Designing a minibinder against a regulator of nucleoside diphosphate kinase

Target, from Cyclobacteriaceae (possibly a single domain of the protein): MQEPIMVTTSIYDFIKDRIRRKRVTPAEEQLLTAELQTAKQVVSRELPENVVKVGSRVSIKDHTLGIEKEYHFVGMGKSKPSKGRYAIDSSIALATLGRKEGNVIDWTFDDSMRKIEILSVKNTV

Starting binder, 82 residues: IERLFRQAVRLLQRMDRLAGSDSSDADRRFKAAKRRFDRIDRQFRAAVRRARRREGDTPRVRKLEIIARALAHENRTIPPPQ

The predicted pose of the binder on its target:
Amino acid sequence: MQEPIMVTTSIYDFIKDRIRRKRVTPAEEQLLTAELQTAKQVVSRELPENVVKVGSRVSIKDHTLGIEKEYHFVGMGKSKPSKGRYAIDSSIALATLGRKEGNVIDWTFDDSMRKIEILSVKNTV
Amino acid sequence: IERLFRQAVRLLQRMDRLAGSDSSDADRRFKAAKRRFDRIDRQFRAAVRRARRREGDTPRVRKLEIIARALAHENRTIPPPQ
């Protein structure tokens, strides 16, 4: 059983909206619905520095493939994966939002099961 | 089979680096790496099918099948250079 995610109310509502509008896969909907049930909603200043949020630069280890990759999570419409920028509604962003540095997550991208680990979270500009 | 896996991962990483490259030949090199990946991926999947036939439903074979799906997903989601 994974630790509850910690998110602002705006991110909580964002995720809920993605589910409601069917903008996530069925597997993602299942996982996110469960995460929202135990999510801790906080104000922005209460988010620890080691928690993934909008604007975070996150290093992630994919244990399934043995690959490490850095992601810069950005607002919707600002995605440029070739430059490492991933929109907040991307599957990898949804998998990691509200999670702490050091968390290991079992996530499903479409039909691809992955074990991923958040290696570091950088939230400074 | 482990060698094919390592080759496939190296090719995915090469494609990912080329996707972020501004080099004038990045598109050509990306396409070449992708063709090579497709060849290695087909060999990897065939080897996994052979392992399934030989070993049956084992934890090793289940892990290999998960890896095969992960490789396929990465191949279709890495954006080409622009």

The site combines the target's hydrophobic Leu65, Ile67 and Phe109 with basic Lys69, Lys83 and Arg114 and an acidic loop at Asp110 and Asp111. The binder meets it mainly through helices 1 and 3. All structures and binding effects here are computed, and none has been tested experimentally. Each step changes the baseline, the best design so far.

1. We start with Ser23→Ala. Predicted verdict: neutral. This binder loop residue makes no lasting contact with the target in either form, so the baseline keeps serine.

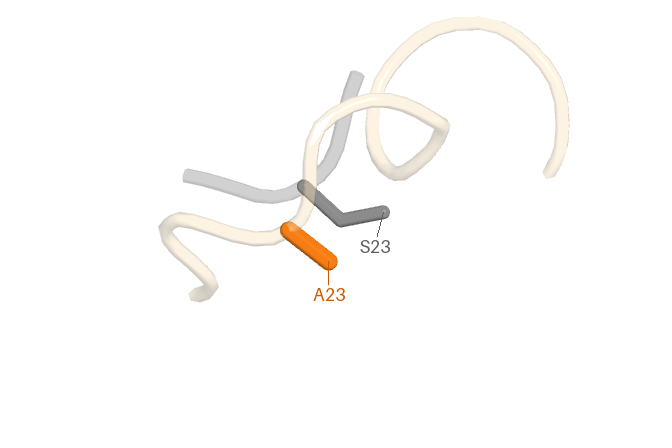
Ser23→Ala, with no target residue near enough to draw; close-ups show the old side chain in gray, the new in orange and target residues in blue. Dashes in these pictures mark polar contacts in a single prediction; a bond that most other predictions lack is treated as absent in the text.

2. Ile66→Val in helix 3 produces about the same predicted binding as the baseline. Both side chains only graze target Thr64 and Met113, so the lost carbon probably contributes little. Isoleucine stays.

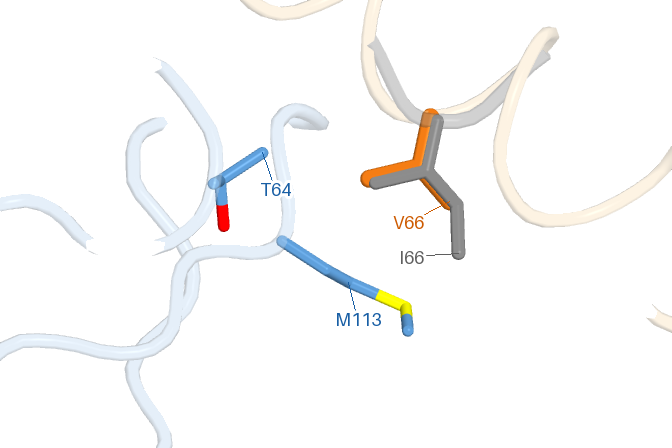
Ile66→Val beside target Thr64 and Met113.

3. His73→Tyr, modeled against the target, shows a loss in affinity. In helix 3, histidine rests on target Phe109 and Ser112 and hydrogen-bonds to Arg114. Tyrosine packs against Phe109 and Asp110 but gives up that bond, and binder Ala70 and Glu74 lose contacts with Arg114 too. The larger ring may fit poorly here.

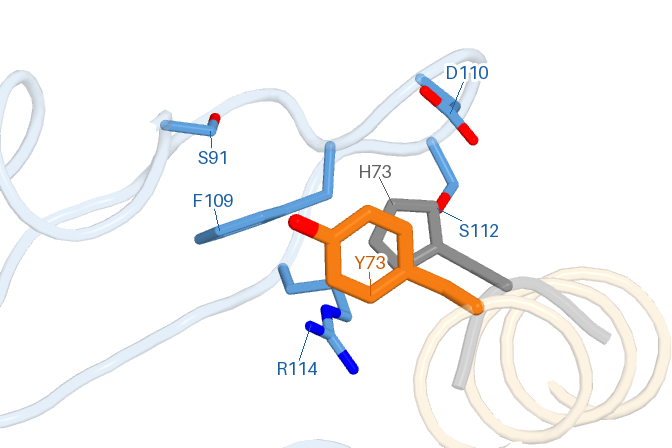
His73→Tyr among target Phe109, Asp110, Ser112 and Arg114.

4. The Asp16→Asn variant is predicted to bind about equally well. This helix 1 residue trades its salt bridge with target Lys69 for packing on that lysine and a hydrogen bond to the Glu68 backbone. The binder shifts, and the contacts gained and lost seem to balance. Aspartate stays.

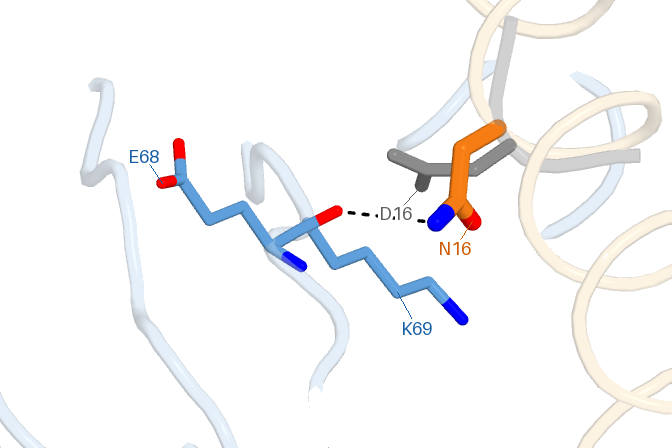
Asp16→Asn near target Glu68 and Lys69, with the old binder overlaid on the new pose.

5. Next is Ala70→Met. Predicted verdict: a large loss. Alanine in helix 3 nestles against target Leu65 and Arg114 and hydrogen-bonds to the arginine through its backbone. With methionine, the binder cannot be placed reliably at all, which suggests there is no room for a long side chain.

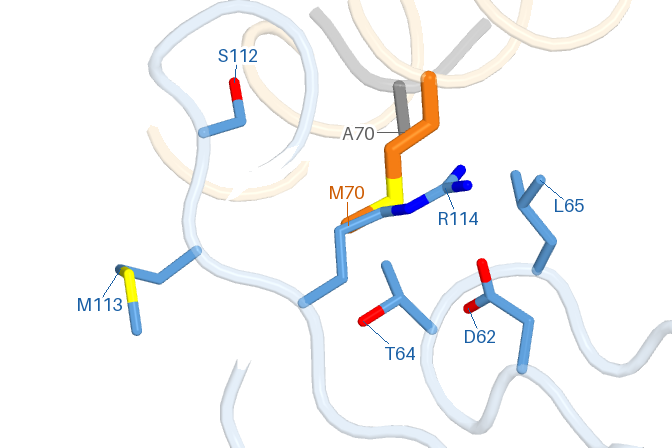
Ala70→Met among target residues including Leu65, Met113 and Arg114.

6. His73→Ser gives looser predicted binding. Serine only brushes target Phe109, Asp110 and Arg114, losing histidine's packing and hydrogen bond. Since tyrosine also falls short, the position appears to suit histidine's particular size and polar ring.

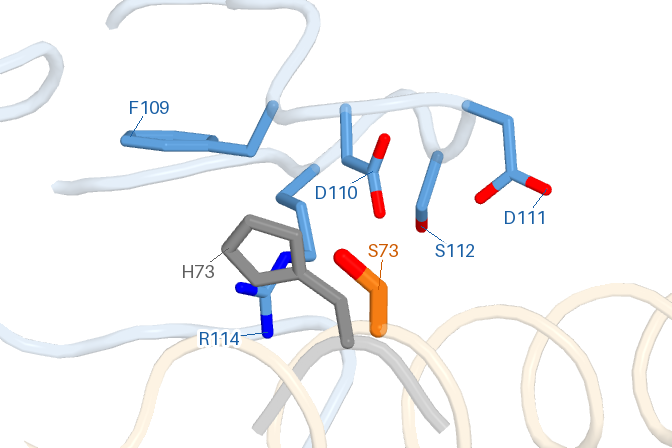
His73→Ser near target Phe109, Asp110, Ser112 and Arg114.

7. For Gln13→Phe in helix 1, the computed result is a drop in affinity. Both residues lie against target Ile67, so the aromatic ring finds no new partner, while binder Glu74 stops packing on target Arg114. The contacts do not clearly explain the loss.

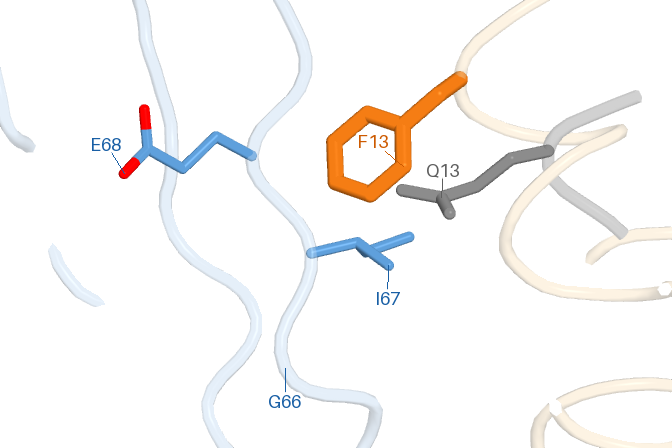
Gln13→Phe beside target Gly66, Ile67 and Glu68.

8. The Arg76→Leu variant is expected to bind worse. Arginine reaches from helix 3 to form salt bridges with target Asp110 and Asp111. Leucine, shorter and uncharged, makes no stable contact and likely suits this acidic patch poorly.

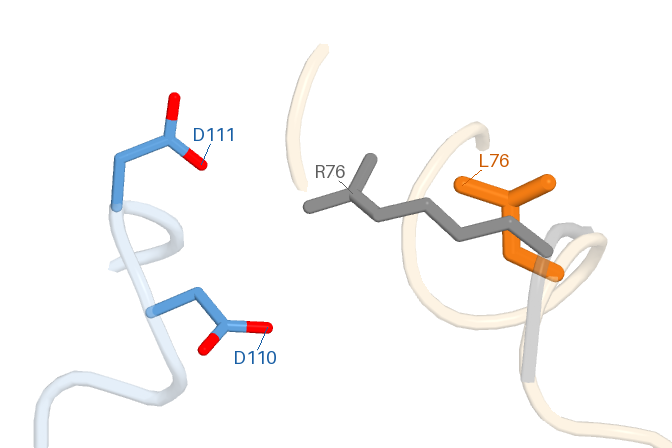
Arg76→Leu opposite target Asp110 and Asp111.

9. Now Ala19→Lys, in helix 1. Predicted verdict: a loss. Alanine just skims target Ser82, whereas lysine packs on it and hydrogen-bonds to Tyr86. But lysine also brings a positive charge close to target Lys69, whose salt bridge switches from binder Asp16 to Glu74. Repulsion and rearrangement may outweigh the added contacts.

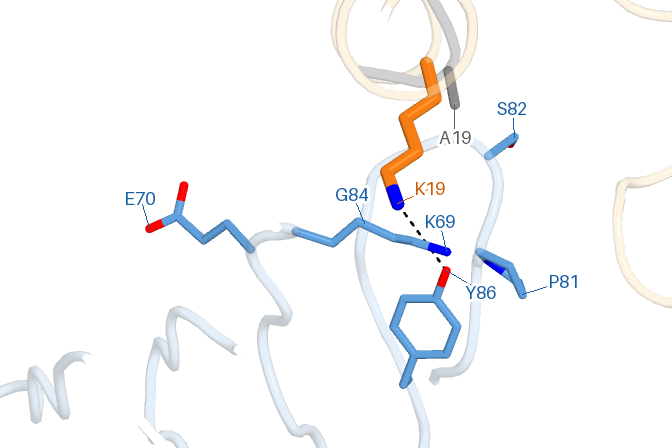
Ala19→Lys near target Lys69, Ser82 and Tyr86, with the old binder overlaid on the new pose.

10. Ala19→Ser produces tighter predicted binding and becomes the baseline. Like alanine, serine hardly meets target Ser82, so its own contacts do not explain the gain. The benefit may be indirect: binder His73 now packs on target Asp110, and binder Pro79 on Ser82.

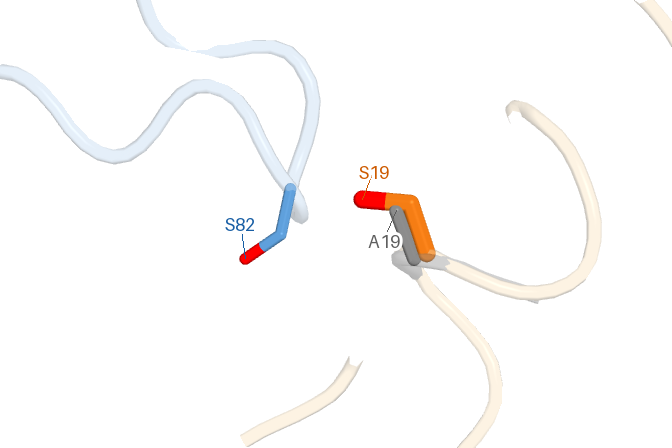
Ala19→Ser beside target Ser82.

11. Arg69→Met in helix 3 comes out with lower computed affinity. Arginine sits at the fringe of target Asp111 and Ser112. Methionine packs on Asp111, but binder Arg76 loses its salt bridge to that residue. A positive charge is plausibly the better neighbor for this acidic loop.

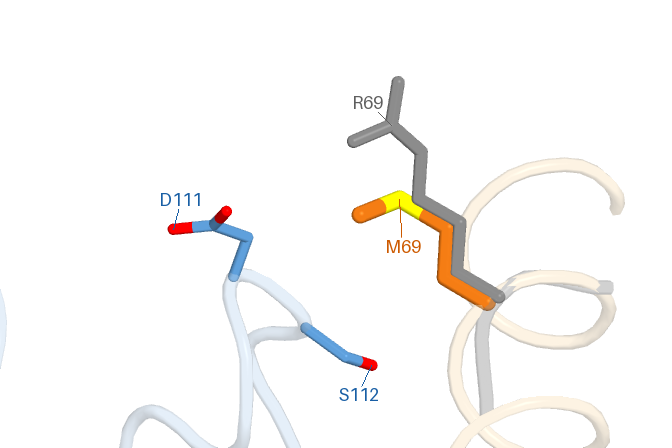
Arg69→Met near target Asp111 and Ser112.

12. The Asp16→Leu variant is predicted to bind less well. Leucine lies against target Lys69 without the salt bridge, and binder Val9 loses its packing on target Ile67. Because asparagine is tolerated, polarity may matter more here than charge itself.

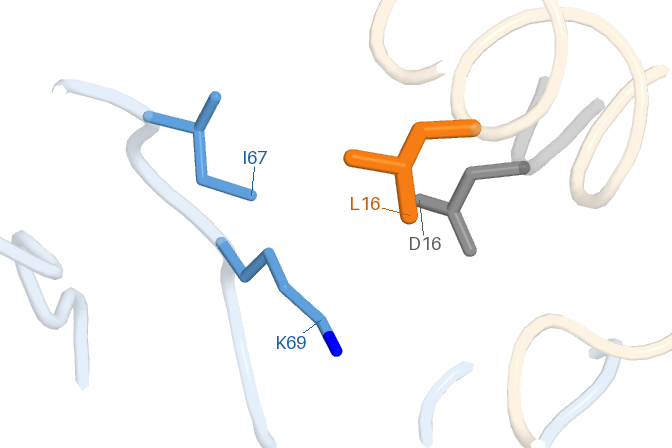
Asp16→Leu near target Ile67 and Lys69.

13. We come to Ile66→Asn. Predicted verdict: a gain, and the substitution is carried forward. Where isoleucine made only glancing contact, asparagine packs on target Met113 and hydrogen-bonds to its backbone, something neither isoleucine nor valine can do with its side chain. Binder Arg69 also gains a bond to the target's Asp111 backbone and packs on Ser112. These additions seem to outweigh the losses, which include binder Arg76's salt bridge to Asp111.

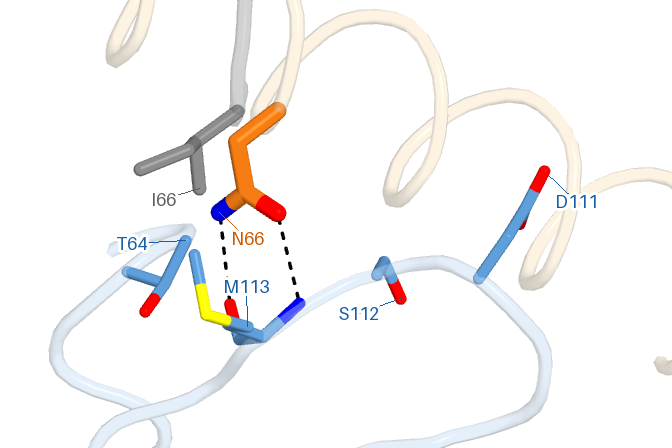
Ile66→Asn among target Thr64, Asp111, Ser112 and Met113.

14. Arg76→Ser leaves predicted binding about level with the baseline. The remaining salt bridge, to target Asp110, disappears, while binder Glu74 regains packing on target Arg114. Arginine may matter less now than in step 8, or serine may simply be better tolerated than leucine. Arginine stays.

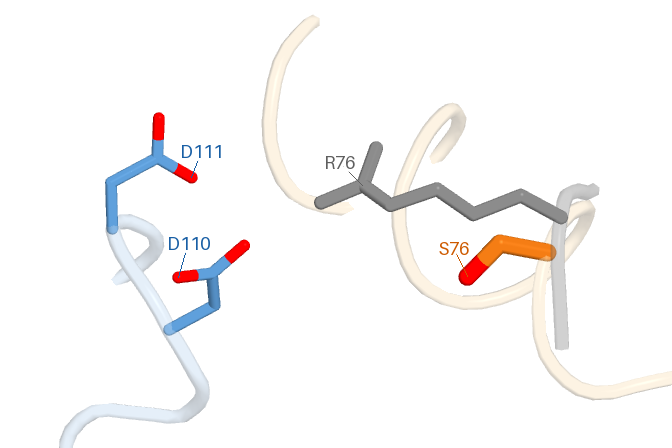
Arg76→Ser opposite target Asp110 and Asp111.

15. Ser19→Gln, modeled against the target, loses affinity. Glutamine packs on target Ser82 more fully than serine does, but binder Gln13 comes away from target Ile67. Together with lysine in step 9, this suggests that long side chains here disturb helix 1's other contacts. Serine stays.

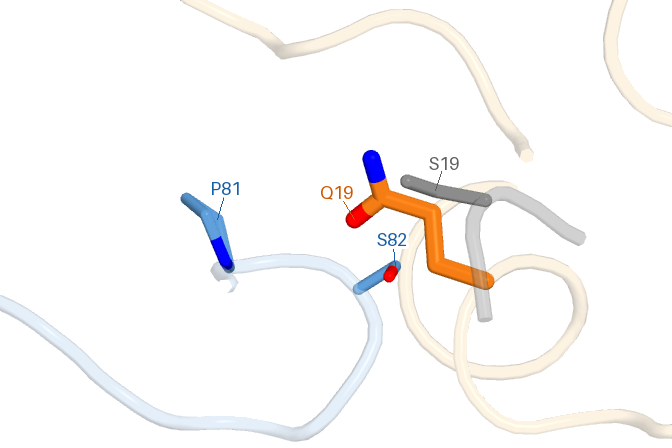
Ser19→Gln beside target Pro81 and Ser82.

16. The Glu74→Pro variant is expected to bind far worse. In helix 3, glutamate packs on target Leu65 and forms a salt bridge with Arg114, while proline scarcely reaches either. The binder shifts and loses contacts with target Ile67, Lys83 and Phe109. Proline lacks the backbone NH that a helix relies on, so it probably distorts this one.

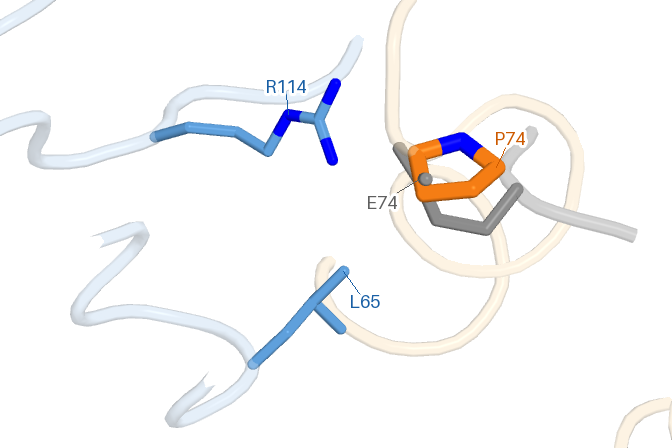
Glu74→Pro near target Leu65 and Arg114.

17. Here the substitution is Glu74→Phe. Predicted verdict: a gain, and it joins the baseline. The salt bridge to target Arg114 goes, as does binder Ala70's backbone bond to it, but the ring covers both Leu65 and Ile67 on the target. Burying this hydrophobic patch appears to be worth more than those polar contacts.

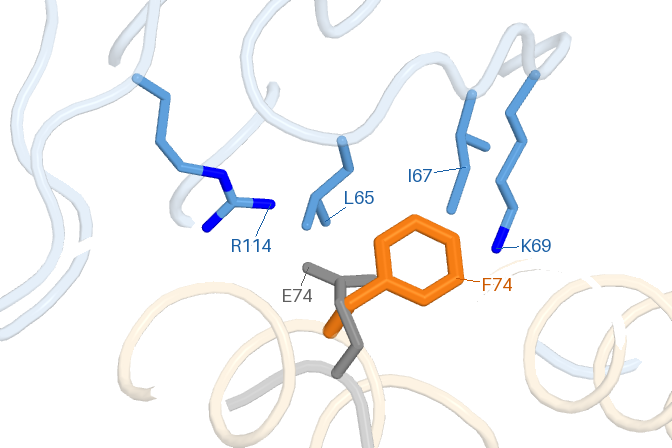
Glu74→Phe among target Leu65, Ile67, Lys69 and Arg114.

The best design carries Ala19→Ser, Ile66→Asn and Glu74→Phe. It is predicted to bind far better than the starting design, and its interface is modeled with confidence.

Final binder: IERLFRQAVRLLQRMDRLSGSDSSDADRRFKAAKRRFDRIDRQFRAAVRRARRREGDTPRVRKLENIARALAHFNRTIPPPQ

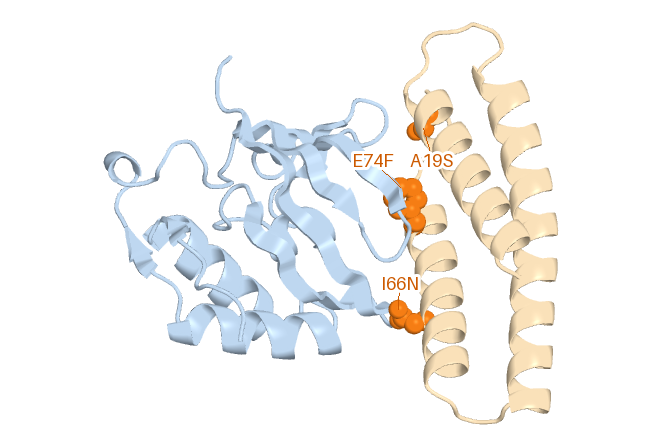
The final complex, with the target in pale blue, the binder in pale orange and the side chains that differ from the start as orange spheres.

So what does this target want? The predictions favor hydrophobic cover for its Leu65 and Ile67, provided by binder Phe5, Val9, Leu71 and Phe74, with Gln13 alongside and a small alanine at 70. Along the target's stretch from Phe109 to Arg114, they favor polar partners: asparagine at binder position 66 and arginine at 69 to bond with the backbone, and histidine at 73 to pack on Phe109 and bond with Arg114. Binder Arg76 pairs with target Asp110, though serine does about as well once Asn66 is present.

Toward the target's lysines, the models favor aspartate or asparagine at binder position 16, facing Lys69, and a small residue, ideally serine, at 19. Binder Asp22 pairs with Lys83, but its importance is untested. The predictions argue most strongly against bulk at 70 and proline at 74. They also disfavor long side chains at 19, tyrosine or serine at 73, and hydrophobic replacements at 13, 16, 69 and 76.